Designing an antibody Fv against Polaribacter DsrC

The starting design is an antibody Fv that sits across a largely helical patch of the sulfur relay protein DsrC from Polaribacter. Nothing here is measured; all structures and outcomes are computed predictions.

Target sequence: MKEQLQKTDELTIQLNDEGYLTNFEQWTIEVGELIAEKHDIELTATHWDILSWIQEQFKAKKELTLEGIIETGIATTKDLEELFTKKPLKISTKIAGIPMPKNRL

Starting design: VH: EVQLVQSGAEVKKPGSSVKVSCKASGGTISIYIISWVRQAPGQGLEWMGGIWAVFGLINYAQKFQGRVTITADESTSTAYMELSSLRSEDTAVYYCARMRFTTYDDGPSWGQGTLVTVSS VL: NFMLTQPHSVSESPGKTVTISCTRSSGSITKSDVYWYQQRPGSAPTTVIYRNSNRPSGVPDRFSGSIDSSSNSASLTISGLKTEDEADYYCQSFDYRSIYGVFGGGTKLTVL

Structure prediction before any mutation:
């Protein structure tokens, strides 16, 4: 299900209907920042620590859940909601450019 | 807690290369920024470069560009710094430092240092 | 390209307060994060302040870090000085987005 071609000044980004990047190999820091900007998020170092963990889990083919992030001690539920707003697992995985995980809020 | 354990001291001739390792015991390095920092005898700390392996990001201080190569091996949780075309002024203690930027982290951790002596 | 300038040395008596400055030469001090490291002779550095003002576990609350954007500087303040605080102190600016760090020249703290 290919949905919308989104283009920036120097980048072409293809997102599906749910707003997920369709090709992870094209992900860069700049792509992550563009996706975050669409959600009115300015990425800080703490955001990048969480995003790095998410990408490592994805590359290791491990399941991503909200509970898993909290168990690492990287962030609490409150911290994640402050960083990634309403649905932090959904928003953080979009910014990290990885496929939608199993939904566990 | 994660400890950074570096390879042992080395004595090198001018013109050769050195490769220092930095292993994260009981942890991973790919999700952290690993910086390499050196300190010549009686001198201050000097940043050489860093790697954020999970994102494929590497940068070097301009002074070392072209002579330094920083890599990471995720399977062994080990980062490496290789400095080529060694000269006497490269005699220093070389440190790795692991940086993580979360609310619950205690800031950068440092390796024990590796003395590299360049002598003719 | 910018420099971080620290005083070469500072001294103060036990029980007193000292402030070590770290002034950025160009661009804003707020553009990156500031770190403070303590180093005793013959030892690796240890972190006493990270990301401007946070203390690692085990660092006494008499250590504090601050940013002053109007003077384009960071400061490390140590109150209730103890003889064990005698060390070299380095500030570092680190920009995680570009993976770029700059150290100050270091400050030797003497507790008399």
């Amino acid at each position: 299900m290919k949905e919308q071609l989104q283009k920036t000044d120097e980048l072409t980004i293809q997102l599906n209907d749910e707003g997920y990047l369709t090709n992870f190999e094209q992900w860069t820091i700049e792509v992550g920042e563009l996706i975050a900007e669409k959600h009115d998020i300015e990425l800080t170092a703490t955001h990048w620590d969480i995003l790095s963990w998410i990408q490592e889990q994805f590359k290791a083919k491990k399941e991503l859940t909200l509970e898993g992030i909290i168990e690492t001690g990287i962030a609490t539920t409150k911290d994640l909601e402050e960083l990634f707003t309403k649905k932090p697992l959904k928003i953080s995985t979009k910014i990290a450019g990885i496929p939608m995980p199993k939904n566990r809020l | 807690e994660v400890q950074l354990v570096q390879s042992g001291a080395e004595v090198k001739k001018p013109g050769s290369s050195v490769k220092v390792s930095c292993k994260a015991s009981g942890g991973t390095i790919s999700i952290y920024i690993i910086s390499w920092v050196r300190q010549a005898p009686g001198q201050g700390l000097e940043w050489m470069g860093g790697i954020w392996a999970v994102f494929g990001l590497i940068n070097y201080a301009q002074k070392f560009q072209g002579r330094v190569t920083i890599t990471a091996d995720e399977s062994t949780s080990t980062a490496y710094m290789e400095l080529s075309s060694l000269r006497s002024e490269d005699t220093a203690v070389y440190y790795c430092a692991r940086m993580r930027f979360t609310t619950y982290d205690d800031g950068p951790s440092w390796g024990q240092g590796t003395l590299v002596t360049v002598s003719s | 390209n910018f420099m971080l300038t620290q005083p070469h040395s500072v001294s103060e008596s036990p029980g007193k307060t000292v402030t070590i400055s770290c002034t950025r030469s160009s661009g804003s001090i707020t553009k990156s994060d500031v770190y403070w490291y303590q180093q005793r002779p013959g030892s690796a550095p240890t972190t006493v302040i990270y990301r401007n003002s946070n203390r690692p576990s085990g660092v006494p609350d008499r250590f504090s870090g601050s940013i002053d954007s109007s003077s384009n500087s960071a400061s490390l303040t140590i109150s209730g000085l103890k003889t064990e605080d005698e060390a070299d102190y380095y500030c570092q600016s680190f920009d995680y987005r570009s993976i770029y760090g700059v150290f100050g020249g270091g400050t030797k703290l003497t507790v008399l």

Binder residues are marked HC (heavy chain) or LC (light chain), and numbering runs sequentially along each chain.

In CDR-H2, HC F55 nestles among target W27, I29, W48, L51, S52 and Q55, flanked by HC W52, V54 and L57. HC I31 lies against target S52, W53 and E56. CDR-H3 makes backbone hydrogen bonds to target D49 and reaches the loop around target I74. From the light chain, LC Y96 rests on target T44, A45 and W48, LC R51 hydrogen-bonds to target T46, and LC R97 forms a salt bridge with target E33. Each candidate is made from the current lead and compared with it.

1. In the model, LC Y96I with LC R97Y appears to compromise binding severely. The tyrosine at LC 96 hydrogen-bonds to the backbone of target L43 and A45, which an isoleucine side chain cannot do, and a neutral residue at LC 97 cannot keep the salt bridge to target E33. No reliable pose emerges, and either loss could be responsible. The starting design stays the lead.

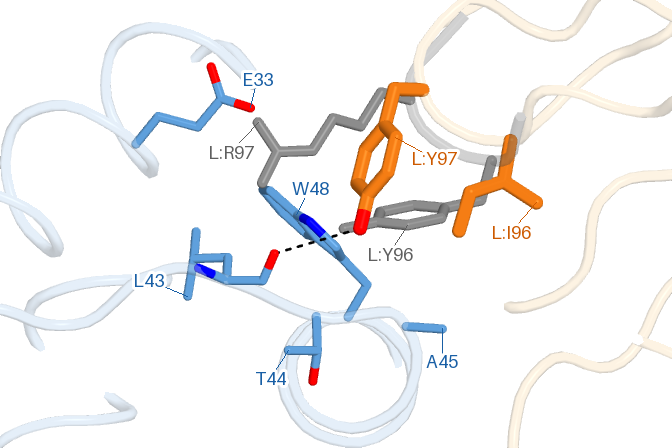
LC Y96I and R97Y beside target E33, L43, A45 and W48, with old side chains gray, new ones orange and target residues blue. The close-ups each come from a single predicted structure, whose polar contacts are dashed; the text counts only contacts that most of the models share.

2. With HC V54T and HC Y104R on the binder, predicted affinity rises. Threonine is about the size of valine and keeps its contacts with target S52, Q55 and K59, while adding a hydrogen bond to target E56, although HC S30 loses its own. The arginine gives up packing on target G73, I74 and A75 for contact with T76 and a salt bridge to D79. Both edits plausibly suit their acidic neighbors, and both are carried forward.

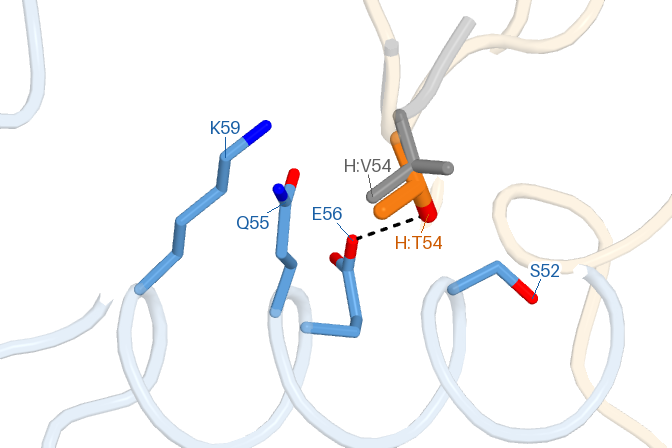
HC V54T with target S52, Q55, E56 and K59.

3. For the candidate with HC I31R, T54A, F55G and R104K, the computed result is a large loss of binding. The complex cannot be placed with confidence. Glycine removes the ring that fills the hydrophobic patch around target W27 and W48, making it the obvious suspect, but alanine also removes the hydroxyl facing target E56, and no edit is isolated. None is kept.

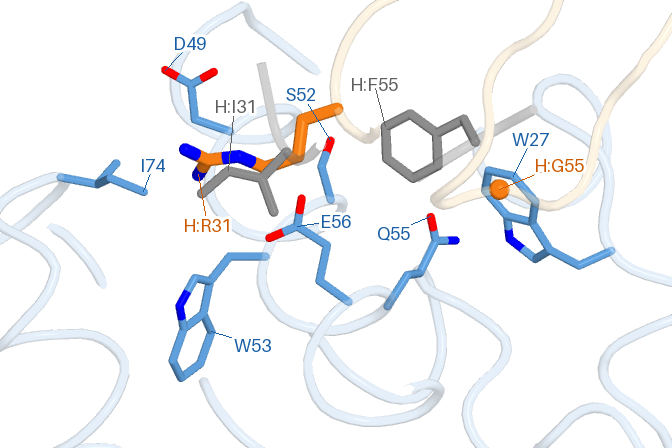
HC F55G and I31R near target W27, S52, W53, Q55 and E56.

4. The edits are HC M99L and LC S53N, and the predicted verdict is destabilizing for binding. Neither position holds a steady contact with the target before or after. An unfavorable approach between HC E74 and target E56 even disappears, so the contacts do not explain the result. The current lead stands.

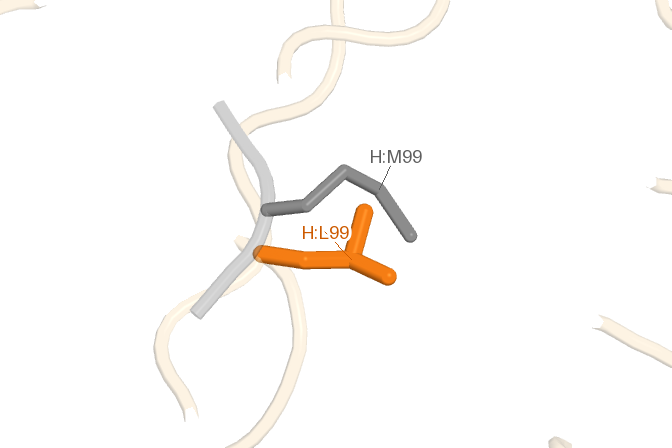
HC M99L, with no target residue close enough to draw.

5. Next come HC T103L and LC D33E, and the predicted call is enhanced binding. Where the threonine has no lasting contact, the longer leucine reaches target T46 and D79. LC 33 stays off the target with either acid. The added packing is the likelier explanation, though the edits are not tested separately. Both join the current lead.

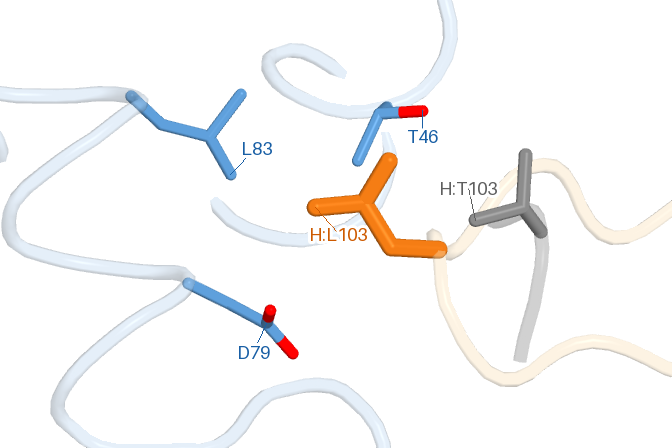
HC T103L with target T46, D79 and L83.

6. Modelled binding by the candidate with HC I31L, I34L, M99G and R104P resembles that of the current lead. Leucine at HC 31 reproduces the isoleucine contacts, and HC 34 and 99 have none to lose. Proline gives up a hydrogen bond to target T76 and the salt bridge to D79, and HC L103 loses its packing. New hydrogen bonds from HC S30 to target E56, and from HC W52 and T54 to target S52, may compensate. The edits are not adopted.

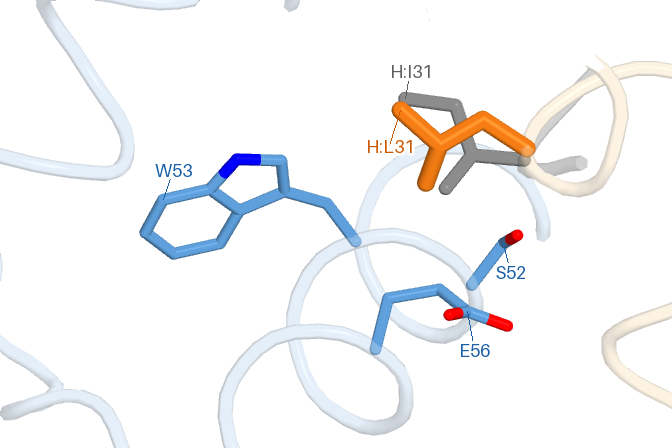
HC I31L against target S52, W53 and E56.

7. HC F55Y with HC L57Q appears to weaken predicted binding. The tyrosine gains a hydrogen bond to target Q55 but loses touch with L51, while the glutamine still meets target I29. Nearby, HC W52 and T54 stop packing against target S52, and the backbone bond to target K59 goes. Extra polarity may unseat the loop from this greasy patch, and a new salt bridge from LC R97 to target E30 does not make up the difference. The lead is unchanged.

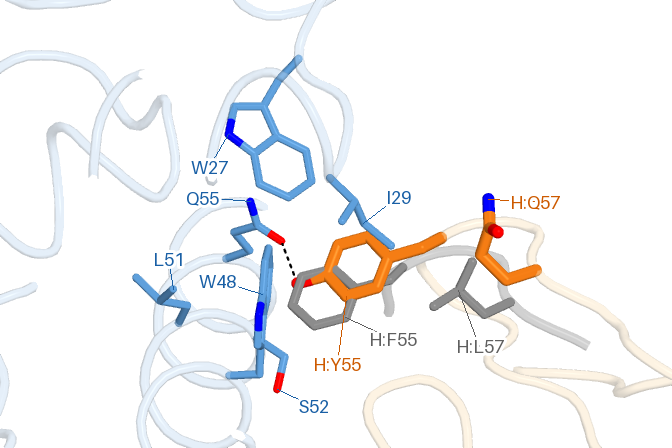
HC F55Y and L57Q among target W27, I29, W48, L51 and Q55.

8. With HC I34F and HC R104P, expected affinity falls far below the current lead. Proline again removes the bonds to target T76 and D79, and HC L103 again loses its packing. The hydrogen bonds gained in candidate 6 do not appear this time, only a contact between HC Y32 and target D49. The bulky ring at HC 34, away from the target, might also disturb the loops. Both edits are dropped.

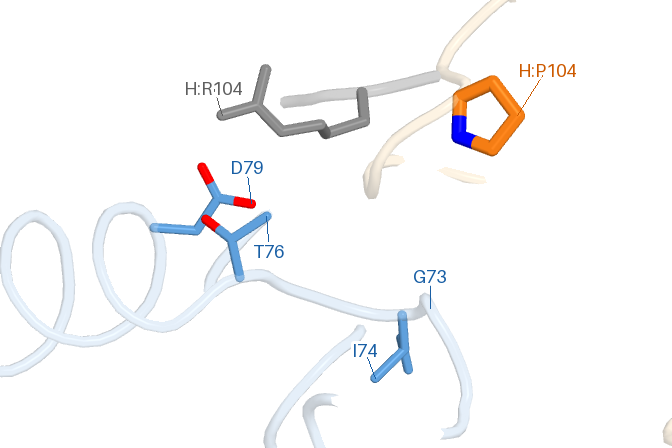
HC R104P near target G73, I74, T76 and D79.

9. For HC W52Y with HC L103I, the modelled result is a loss of binding. Tyrosine retains the packing on target W48 and S52 and adds a hydrogen bond to the W48 backbone. Isoleucine keeps contact with target D79 but no longer reaches T46. A smaller ring or a differently branched side chain may fit less snugly, and the current lead remains.

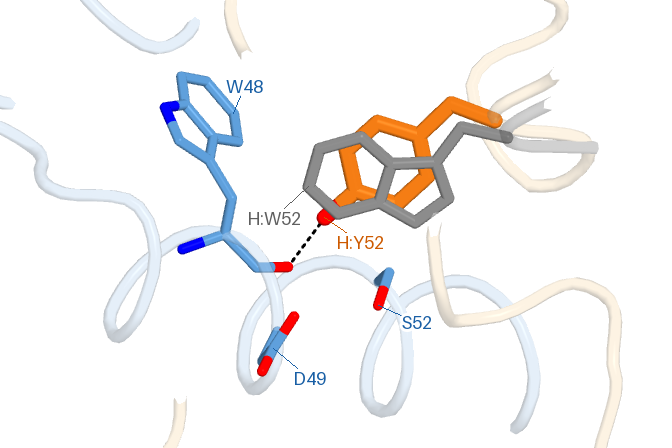
HC W52Y beside target W48, D49 and S52.

10. The edits are HC I31N, I33P and M99Y plus LC S53N, and the computed verdict is stabilizing for binding. Asparagine at HC 31 keeps the backbone bond to target S52 and contact with E56, but sheds the packing on S52 and W53. The other three positions make no steady contact. HC W52 and T54 gain hydrogen bonds to target S52, while HC T102 shifts from target I74 to G73 and CDR-H3 lets go of target A45 and T46. This suggests that the loops settle differently, though no single edit can take the credit. All four are carried forward.

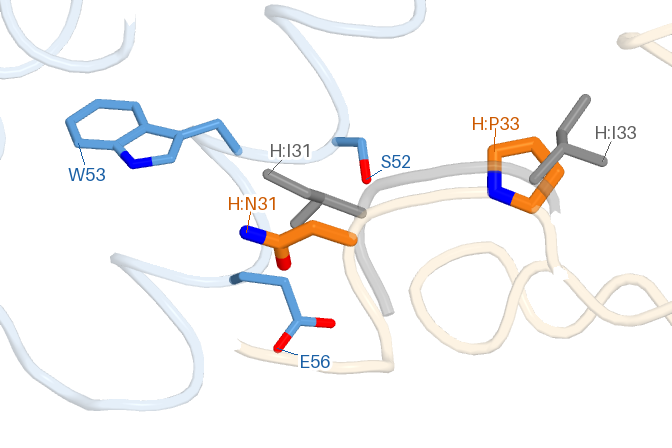
HC I31N and I33P with target S52, W53 and E56.

11. For HC T102M with LC Y96K, the predicted call is sharply reduced binding. In the lead, the threonine sits against target G73, and the tyrosine covers target T44, A45 and W48 while bonding to the A45 backbone. Flexible lysine is probably a poor substitute for that ring, and methionine may crowd the loop, but there is no trustworthy pose to check. Neither edit is kept.

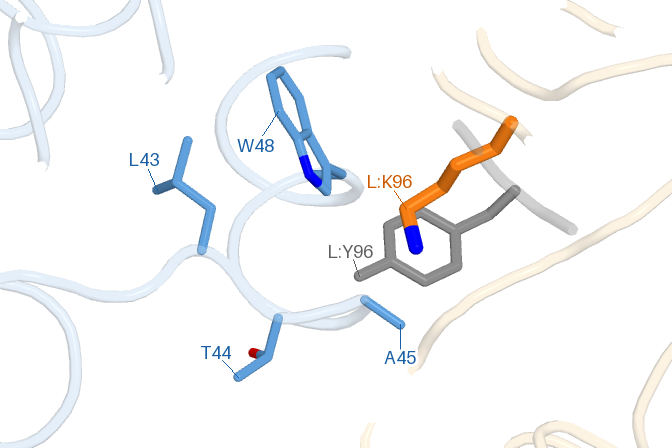
LC Y96K near target L43, T44, A45 and W48.

12. Predicted binding by the HC F101N and LC R97F candidate trails the current lead by a wide margin. Asparagine makes more contact than the ring it replaces, touching target A45 and forming a backbone bond to D49. Phenylalanine at LC 97 lies on target E33 and W48 but cannot form the salt bridge. LC R51 also loses its salt bridge to target D49, and LC Y96 its bond to target A45. A loosened light chain is a reasonable explanation, and the pair is discarded.

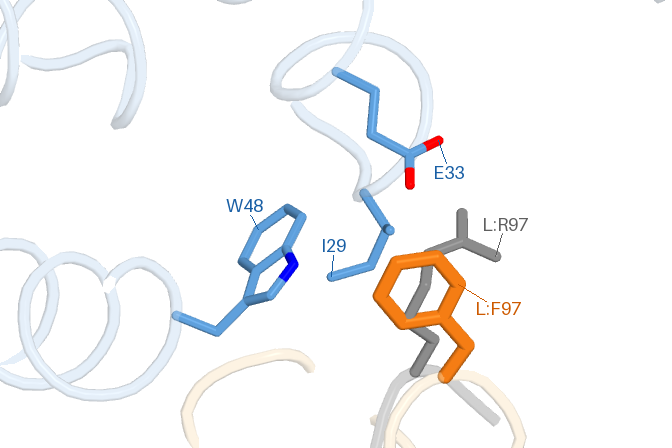
LC R97F with target I29, E33 and W48.

13. In the calculation, HC S30R with HC F55I appears to compromise binding badly. Arginine turns a glancing contact into a salt bridge with target E56, but also brings positive charge close to target K59. Isoleucine remains hydrophobic yet misses target L51 and Q55, and HC T54 loses its bond to target S52. Repulsion and an underfilled patch could both contribute. The lead holds.

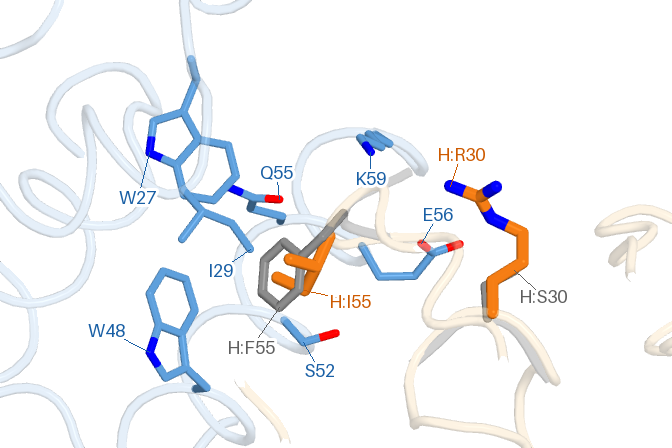
HC F55I and S30R with target W27, W48, Q55, E56 and K59.

14. With HC I29F and HC N31I, computed affinity decreases. Restoring isoleucine at HC 31 recovers the packing on target S52 and W53, while HC 29 has no steady target contact in either form. Elsewhere, HC T102 loses its packing on target G73 and HC L103 its backbone bond there. That shift may outweigh the contacts gained around target A45 and D49, so far as the structure offers a reason. The edits are left behind.

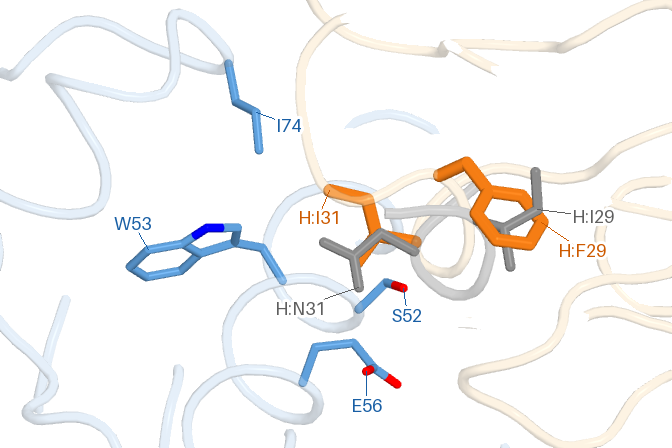
HC N31I and I29F near target S52, W53, E56 and I74.

15. For HC T54Y, T102Y, L103S and R104T together, the predicted result is a heavy loss of binding. The lead's HC T54 hydrogen-bonds to target S52 and E56, and HC T102 and L103 lie against target G73, whereas HC R104 no longer has a steady contact. Tyrosines may be too large for the two threonine sites, although the new pose is too uncertain to show it. Nothing is carried forward.

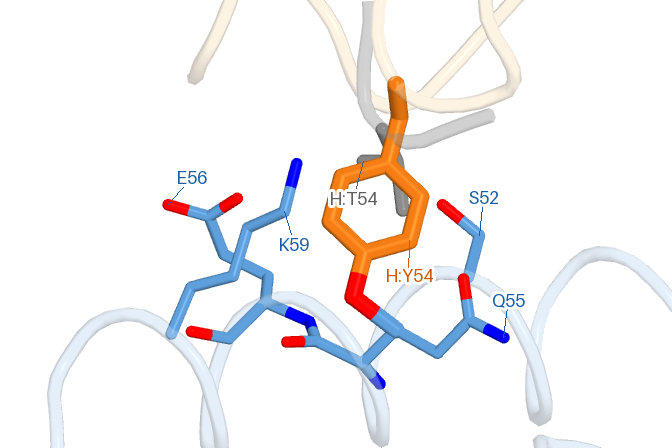
HC T54Y beside target S52, Q55, E56 and K59.

16. The edits are HC T54L, L57I and T102Y plus LC R51A, and the modelled verdict is strongly destabilizing for binding. No dependable placement is found. Leucine lacks the hydroxyl that serves target S52 and E56, alanine cannot pair with target D49, and tyrosine again adds bulk by target G73. Any of these could matter, as could the reshaped HC 57 beside target I29. The current lead stays.

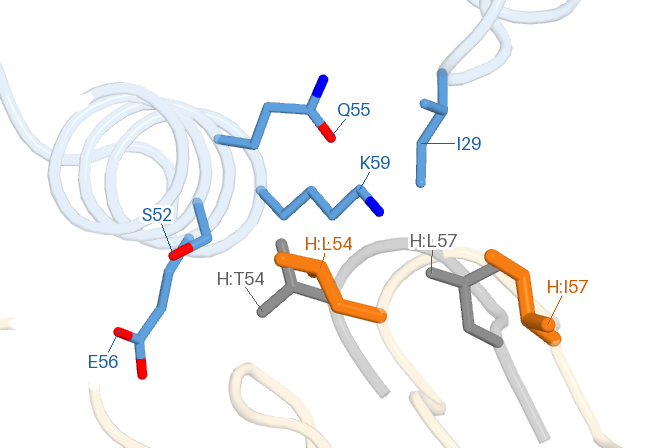
HC T54L and L57I with target I29, S52, E56 and K59.

17. Taking HC S30R with HC T54Q, the predicted call is much weaker binding. The arginine once more pairs with target E56 while approaching K59. Glutamine preserves the hydrogen bond to target S52 but loses those to E56 and K59. HC W52 also comes away from target S52, and HC F55 from target L51, hinting that the longer side chain displaces CDR-H2. Neither edit is retained.

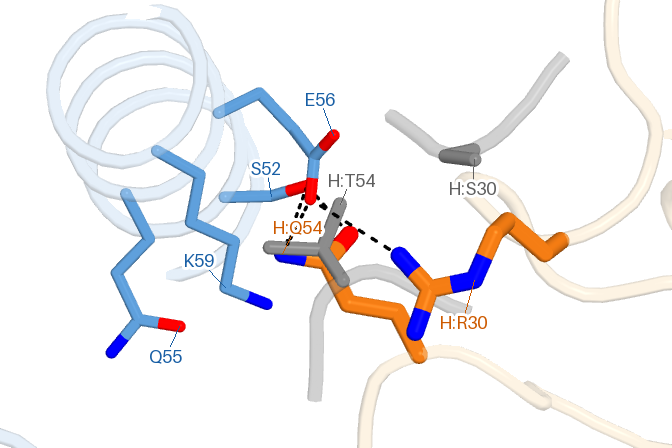
HC T54Q and S30R near target S52, Q55, E56 and K59.

18. Expected binding by the candidate with HC N31I, P33V, T54V and R104K falls far short of the current lead. Valine at HC 54 keeps the backbone bond to target K59 but cannot hydrogen-bond to S52 or E56. HC I31 regains its old packing, and HC 33 and 104 stay out of contact. CDR-H3 trades its hold on target G73 for contacts at A45, T46 and D49. The missing hydroxyl is a plausible contributor, though it is one of four edits, and the lead is unchanged.

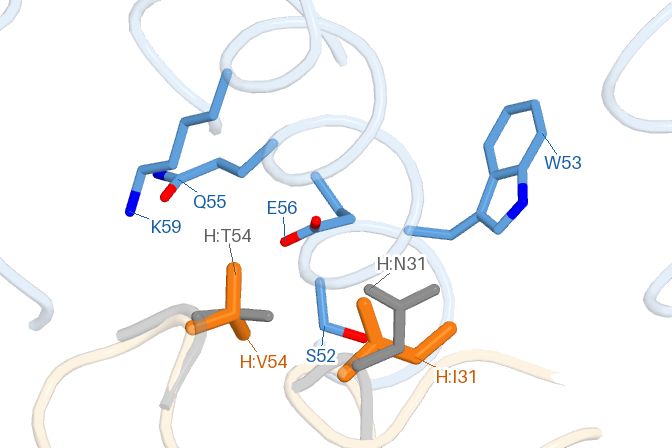
HC T54V and N31I with target S52, W53, E56 and K59.

The best design overall is candidate 10, which is predicted to bind far better than the start and has a confidently modelled interface. It carries HC I31N, I33P, V54T, M99Y, T103L and Y104R, with LC D33E and S53N.

Final design: VH: EVQLVQSGAEVKKPGSSVKVSCKASGGTISNYPISWVRQAPGQGLEWMGGIWATFGLINYAQKFQGRVTITADESTSTAYMELSSLRSEDTAVYYCARYRFTLRDDGPSWGQGTLVTVSS VL: NFMLTQPHSVSESPGKTVTISCTRSSGSITKSEVYWYQQRPGSAPTTVIYRNNNRPSGVPDRFSGSIDSSSNSASLTISGLKTEDEADYYCQSFDYRSIYGVFGGGTKLTVL

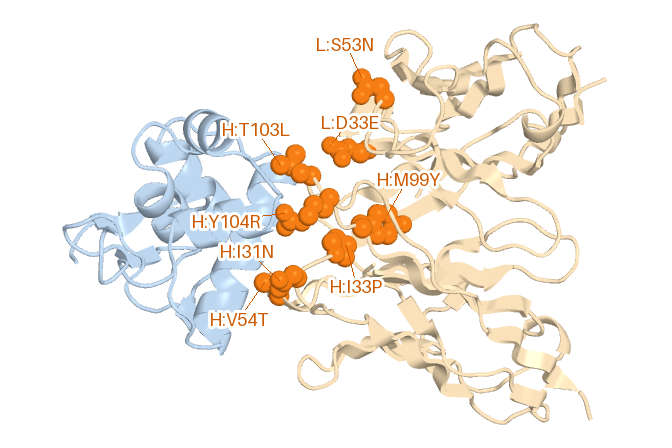
The whole final complex, with the target pale blue, the binder pale orange and side chains that differ from the start as orange spheres.

What the predictions favor against this target is an aromatic center edged with compact hydrogen-bonding residues, though every candidate combines edits and single-position preferences are inferences. Phenylalanine at HC 55 covers the patch around target W27, W48 and L51, supported by tryptophan at HC 52 and leucine at HC 57. Threonine at HC 54 is small and polar enough to engage both target S52 and E56. HC 31 keeps its backbone bond to target S52 as isoleucine, leucine or asparagine. In CDR-H3, threonine at HC 102 and leucine at HC 103 suit the loop at target G73.

On the light chain, the predictions favor tyrosine at LC 96 over target A45 and W48, with arginines at LC 97 and 51 facing target E33 and D49. They argue against removing those charges, shrinking or adding polarity to HC 55, enlarging HC 54 or 102, and placing arginine at HC 30 near target K59. A new hydrogen bond or salt bridge seems to be worth little here when the neighboring contacts loosen as it forms.